Biochemist: How does a small helical binder grip a site where a few greasy side chains lie among charged residues and exposed loop backbone? The target is a DUF3024 domain-containing protein from Vibrionales, and the minibinder has 74 residues.

Target: MSVTQIATNRLYKEVEELCTKRNTNVPVELGKCLYVPLETGVELHKASYLLDSRHSEYTSPVAQILFDEGQQHWLFFIARFDGENYYWEPYATLTQSAHLEDILHEIEHDPAGCFW

Starting binder: PNRRVATLARLLARLVELLGADDPEVRDLLRSVSAAAEEIGDIPEEDASPAQRRALHSIRRMLVRLILRAARQQ

Backbone model:
């Protein structure tokens, strides 16, 4: 198993744990955390509900994490909306890190209130 | 009636049972939710201003943070 495959498998596991913890503890009325696996990364999304419902009305992108194989570190992007389309922008507070836990901690705690 | 305010108030009441009314963050949320209920509790969700929507979103985020904090203490 390559270094990139090991890093990616770790990413999937840790993102799954983050989403599970959030979804298990937070009532569905306040939204759900979802993720989409990429070849060497993930996208985090949130599902929003209009009523006290267990069914999402729509989803929107939140964050993207990519493994940079050449530099052996993690790239961190935030979803931005320009009024028409979502796009990925480097997260200015922490654009990259050798430590995945720093990125996941920032997403989980959301100190600037910009992910969730 | 504003359904978002009603939902936040209901969920906060459960959080008060878990964390207690003396918790500083719980007290801040009680104040914020009470202010929202007074200002827009009788206004349909679709009629809230952008500033009011941002205030409700901020309350939602704080509530989620406290729920997750309470879960870690369990």
């Amino acid at each position: 198993m390559s270094v990139t495959q090991i890093a990616t498998n770790r990413l999937y596991k840790e993102v799954e744990e983050l989403c599970t913890k959030r979804n298990t503890n937070v009532p569905v009325e306040l939204g759900k955390c979802l993720y989409v696996p990429l070849e060497t990364g993930v996208e985090l999304h949130k599902a929003s509900y209009l009523l006290d419902s267990r069914h999402s009305e729509y989803t929107s992108p939140v964050a993207q994490i990519l493994f940079d194989e050449g530099q052996q570190h993690w790239l961190f992007f935030i979803a931005r909306f320009d009024g028409e389309n979502y796009y990925w922008e480097p997260y200015a507070t922490l654009t990259q890190s050798a430590h995945l836990e720093d990125i996941l901690h920032e997403i989980e705690h959301d100190p600037a209130g910009c992910f969730w | 009636p504003n359904r978002r305010v009603a939902t936040l108030a209901r969920l906060l009441a459960r959080l008060v049972e878990l964390l207690g009314a003396d918790d500083p963050e719980v007290r801040d949320l009680l104040r914020s939710v009470s202010a929202a209920a007074e200002e827009i509790g009788d206004i349909p969700e679709e009629d809230a201003s952008p500033a009011q929507r941002r205030a409700l979103h901020s309350i939602r985020r704080m509530l989620v943070r406290l729920i997750l904090r309470a879960a870690r203490q369990q």

Structural biologist: It has to cover the nonpolar surface without stranding polar groups away from water. Every structure and outcome here is computed, and none is measured. At the start, the binder's third helix lays L63, V64, I67 and L68 across the target's V26, P27 and L30, while binder H57 and R60 hydrogen bond to target backbone. The first helix contributes R3, T7 and L11. Each trial mutates the best design so far, the template, and is compared with it.

Biochemist: Suppose I say V64->W impairs recognition of the target. True?

Structural biologist: True, predicted recognition is severely impaired. The valine rests on target V26 and L30, and with tryptophan there is no reliable bound arrangement. This template may be unable to accommodate the large ring, though there are no new contacts to test that idea against.

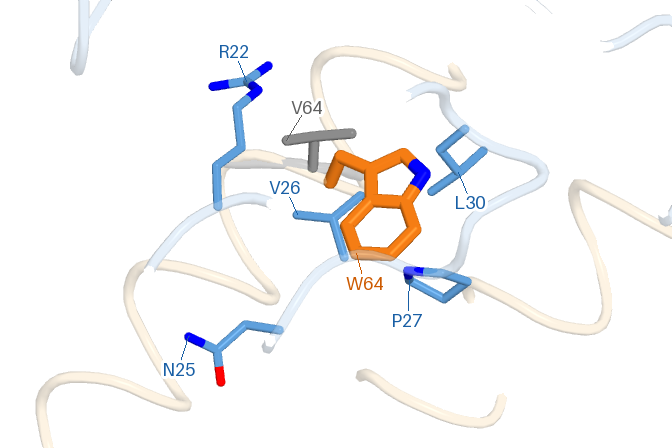
V64->W is laid onto the template's pose, with the old side chain gray, the new one orange, and target R22, N25, V26, P27 and L30 blue. Here and below, any dashes link polar atoms that lie close in one sampled model; some don't hold up in repeat predictions, and the text doesn't count them.

Biochemist: Evaluate R61->Q: better binder, worse binder, or equivalent?

Structural biologist: A worse binder, as modelled. Binder R61 lies against target G113 and W116, and the glutamine variant cannot be placed with confidence. Glutamine is shorter and neutral, so lost reach or lost charge could be responsible.

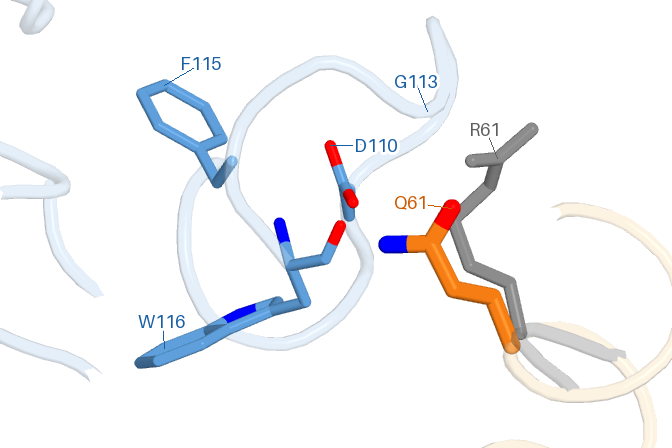
R61->Q is overlaid on the template's pose beside target D110, G113, F115 and W116.

Biochemist: Is R60->K predicted to strengthen or weaken binding?

Structural biologist: Predicted to weaken it greatly. Despite the nearby positive charge of target R22, the arginine leans on target L30 and hydrogen bonds to its backbone. Lysine yields no dependable complex. Since the charge is kept, I infer that arginine's length or flat guanidinium group matters.

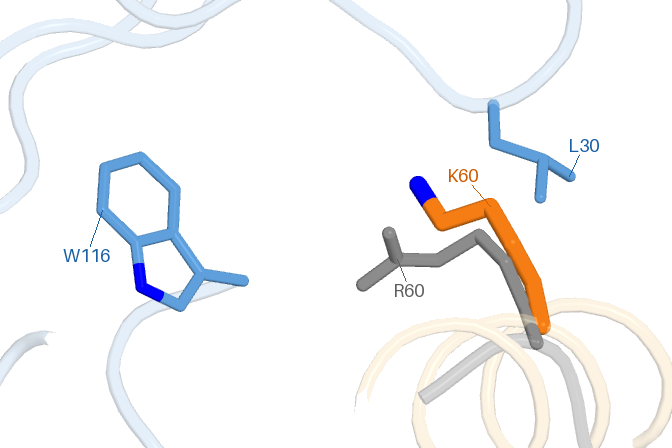
R60->K is shown with target L30 and W116.

Biochemist: How does L63->Y compare with the template in affinity?

Structural biologist: Its predicted affinity falls far short. The leucine sits against target L30, whereas the tyrosine variant has no convincing docked position. A longer, rigid ring with a polar tip may fit that spot poorly.

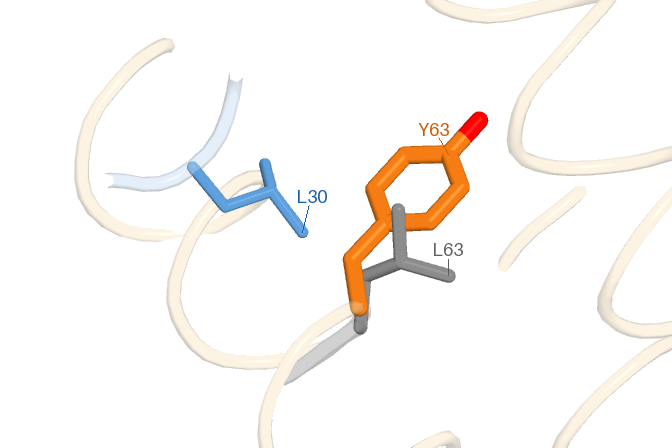
L63->Y appears next to target L30.

Biochemist: Consider V64->I. Does it raise, lower or preserve binding?

Structural biologist: It is expected to preserve it. Isoleucine touches target V26 and L30 just as valine does. Both are branched and nonpolar, and the extra carbon finds no new partner. The template keeps valine.

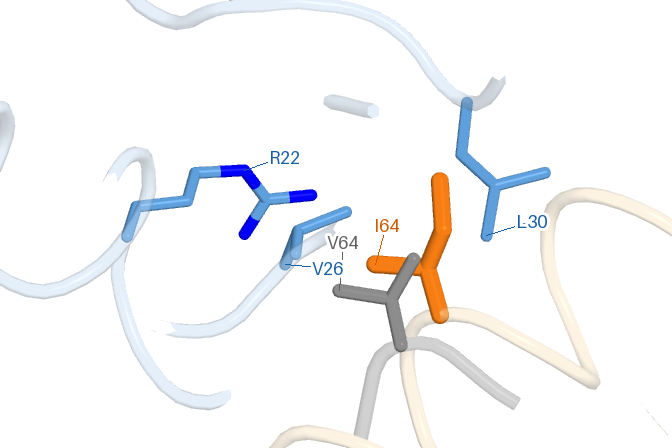
V64->I is drawn among target R22, V26 and L30.

Biochemist: What is your estimate for T7->R: does it strengthen, weaken or preserve binding?

Structural biologist: It weakens it sharply, by the computed estimate. Binder T7, on the first helix, lies against target E29. Arginine might seem a natural partner for that glutamate, but no trustworthy complex emerges. Perhaps the space suits a short side chain regardless of charge.

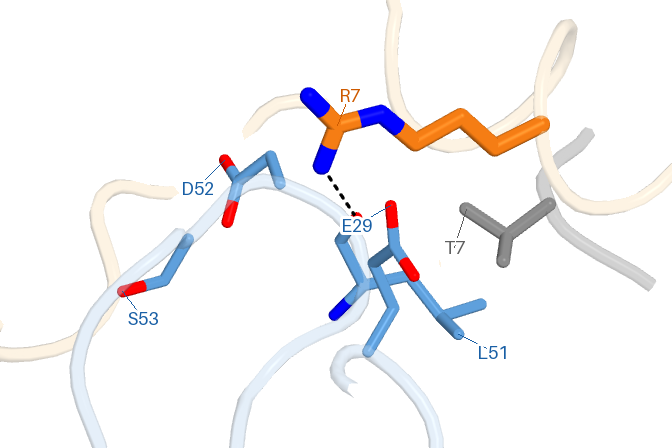
T7->R is shown with target E29, L51, D52 and S53.

Biochemist: I67->F would impair recognition of the target. True?

Structural biologist: Not true; predicted recognition improves. The isoleucine contacts target N25, V26 and P27, while phenylalanine contacts P27 and L30. Aromatic faces often sit well against proline, and this one plausibly covers the nonpolar patch better. The F67 variant becomes the template.

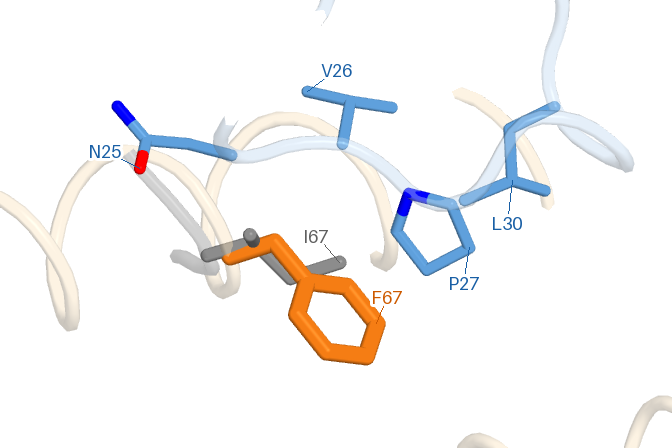
I67->F appears alongside target N25, V26, P27 and L30.

Biochemist: On that template, is V64->W a better binder, a worse one, or equivalent?

Structural biologist: A worse one, by prediction. Beyond valine's partners, target V26 and L30, tryptophan reaches R22, G31, K46 and W116 and hydrogen bonds to the L30 backbone. Elsewhere, binder R4 gains a salt bridge to target D52, binder E45 meets target L50, and binder R60 bonds to the backbone of target Y49. These gains do not explain the decline, so more contacts need not mean a better fit.

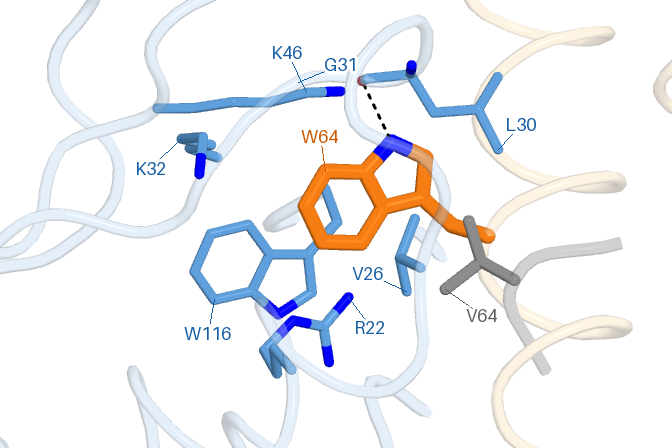
V64->W is drawn with target R22, V26, L30, G31, K46 and W116.

Biochemist: Would L68->F strengthen or weaken binding?

Structural biologist: It is predicted to weaken it. The leucine touches target R22 and V26, and phenylalanine adds E108. Binder E45 also meets target L50, and binder R65 hydrogen bonds to the backbone of target D110. One possible cost is that the ring screens a carboxylate from water without offering it a polar partner.

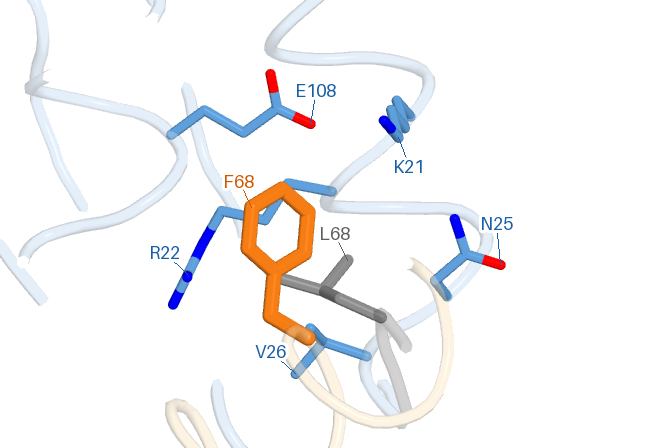
L68->F is shown near target K21, R22, N25, V26 and E108.

Biochemist: Where does L8->Y stand against the template in affinity?

Structural biologist: It outperforms the template in predicted affinity. Binder L8, on the first helix, has no consistent contact with the target, but tyrosine reaches target L30. Binder R61 also gains a salt bridge to target D110. The longer side chain may help enclose L30 and settle the interface. Y8 joins F67 in the template.

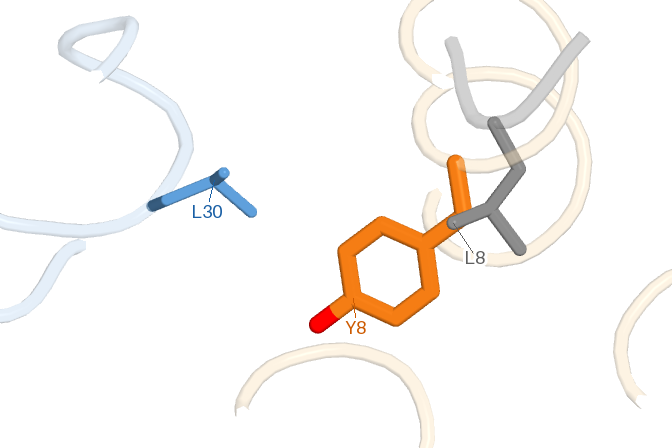
L8->Y appears with target L30.

Biochemist: Take E45->D. Does it raise, lower or preserve binding?

Structural biologist: It preserves modelled binding. Binder E45 sits in a loop with no lasting target contact. Aspartate comes near the like-charged target D52, apparently at little cost, perhaps because water screens the pair. The template is unchanged.

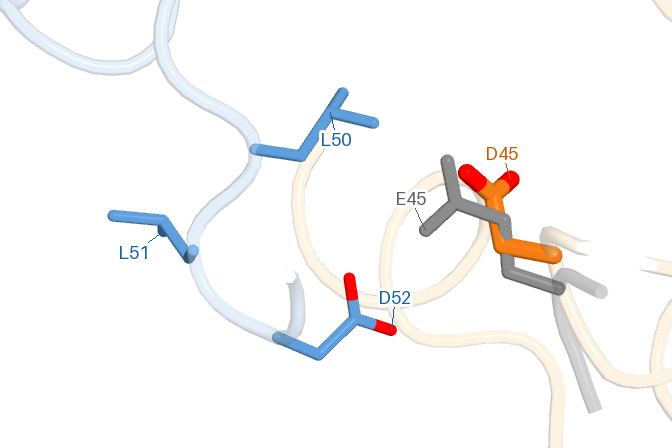
E45->D is drawn beside target L50, L51 and D52.

Biochemist: Your best estimate for R72->K: stronger, weaker or preserved binding?

Structural biologist: Preserved, by this prediction. Near the end of the third helix, either side chain only grazes target K21, so exchanging one positive residue for another probably disturbs little. R72 stays.

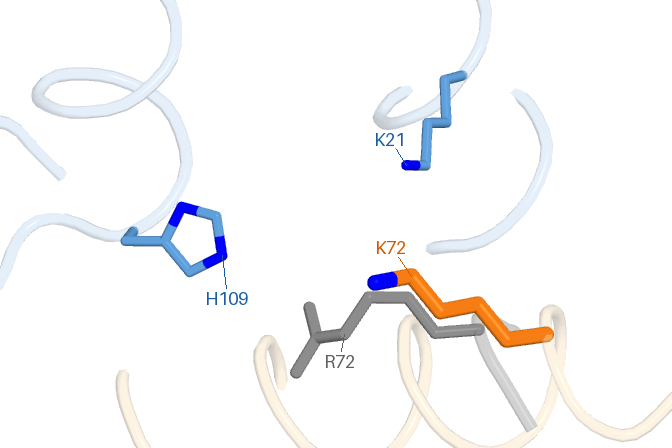
R72->K is shown with target K21 and H109.

Biochemist: L68->Q would impair recognition. Is that true?

Structural biologist: True, recognition is predicted to suffer. Glutamine touches target V26 as leucine does, but the salt bridge from binder R61 to target D110 disappears. An amide is probably a poorer neighbor for valine. Together with the phenylalanine result, this suggests a preference for a medium-sized aliphatic residue.

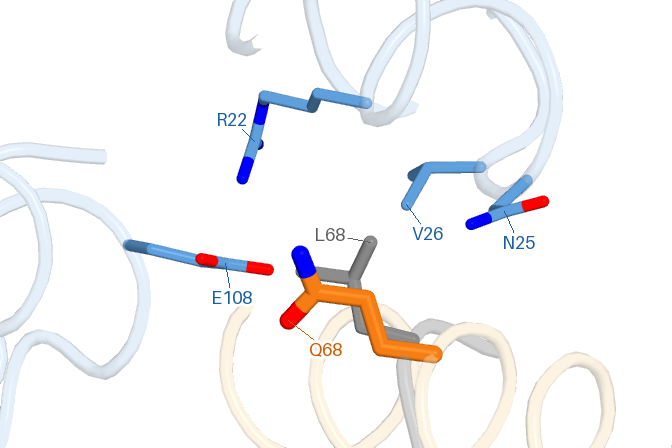
L68->Q appears among target R22, N25, V26 and E108.

Biochemist: Evaluate F67->W: better, worse or equivalent as a binder?

Structural biologist: Worse, as computed. In this template phenylalanine spans target V26, P27 and L30. Tryptophan keeps only P27, and binder R61 loses its salt bridge to target D110. Phenylalanine seems to match the shape of this patch better than either isoleucine or the larger indole.

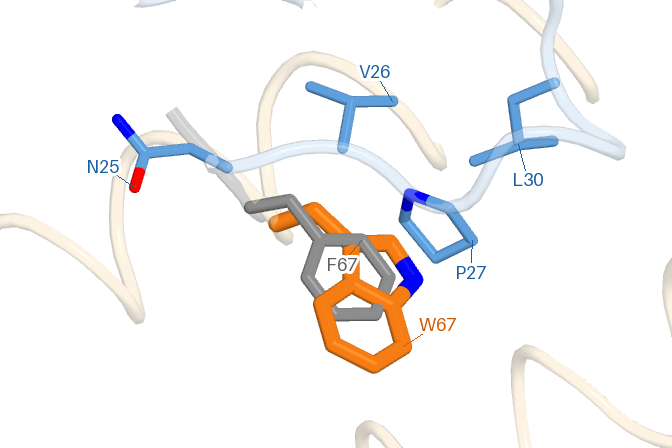
F67->W is drawn against target N25, V26, P27 and L30.

Biochemist: Is V64->W predicted to strengthen or weaken binding on the present template?

Structural biologist: Predicted to strengthen it greatly. Valine contacts target V26 and L30, while tryptophan now lies against R22, V26, D110 and W116. Binder R61 gains a hydrogen bond to the backbone of target P111, although binder R60 loses its bond to target L30. The indole appears to link the hydrophobic patch with the target's C-terminal loop. Only Y8 distinguishes this variant from the previous V64->W trial, so the tyrosine may favor a different seating of the ring. W64 enters the template.

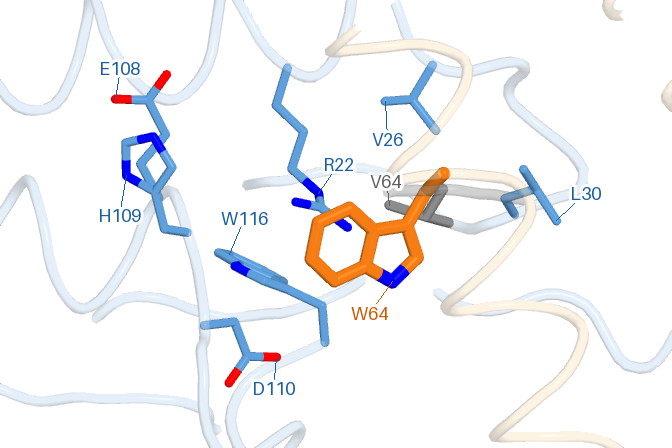
V64->W is shown with target R22, V26, L30, D110 and W116.

Biochemist: How does E45->D compare in affinity with this new template?

Structural biologist: It matches it closely in the prediction. Neither loop residue holds a contact with the target. Binder R60 gains a hydrogen bond to the backbone of target W116, and binder R61 settles against target P111, without evident benefit. E45 stays.

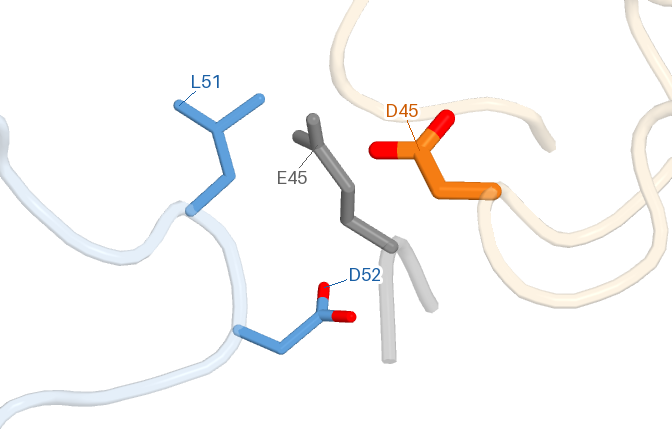
E45->D appears with target L51 and D52.

Biochemist: Which design ranks highest overall?

Structural biologist: The one carrying L8->Y + V64->W + I67->F. It has a confidently modelled interface and is predicted to bind far better than the start.

Its sequence: PNRRVATYARLLARLVELLGADDPEVRDLLRSVSAAAEEIGDIPEEDASPAQRRALHSIRRMLWRLFLRAARQQ

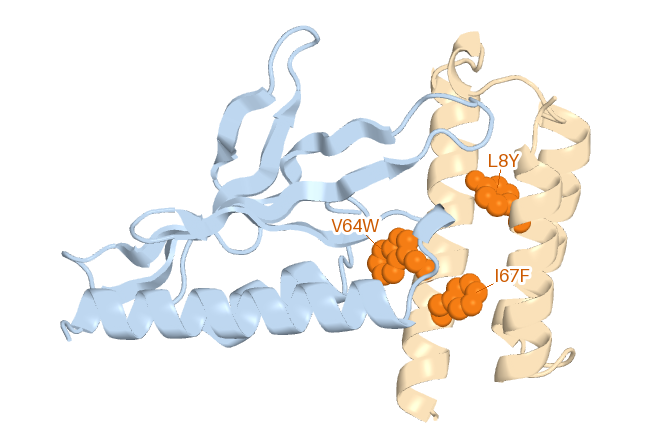
The whole final complex shows the target in pale blue and the binder in pale orange, with side chains that differ from the start as orange spheres.

Biochemist: So what does this target want from a binder?

Structural biologist: The predictions favor a closely fitted nonpolar cover over target V26, P27 and L30. On the binder, that means phenylalanine at 67, leucines at 11, 63 and 68, and tryptophan at 64 reaching toward target W116. That tryptophan helps only in the template containing Y8, even though Y8 is not among the steady contacts in the final complex.

Around this core, they favor arginine at binder positions 60 and 61. R60 rests on target L30, while R61 pairs with target D110 and bonds to the backbone of D110 and P111. Binder H57 bonds to the backbone of target W116 and binder R10 pairs with target E29, though no trial tests either. Conservative swaps at binder 45 and 72 make little difference.

The binder substitutions to avoid, by these predictions, are arginine for the compact T7, lysine at 60, glutamine at 61, tyrosine at 63, tryptophan at 67, and phenylalanine or glutamine at 68. Aromatic bulk is favored only where both the target surface and the neighboring binder residues suit it.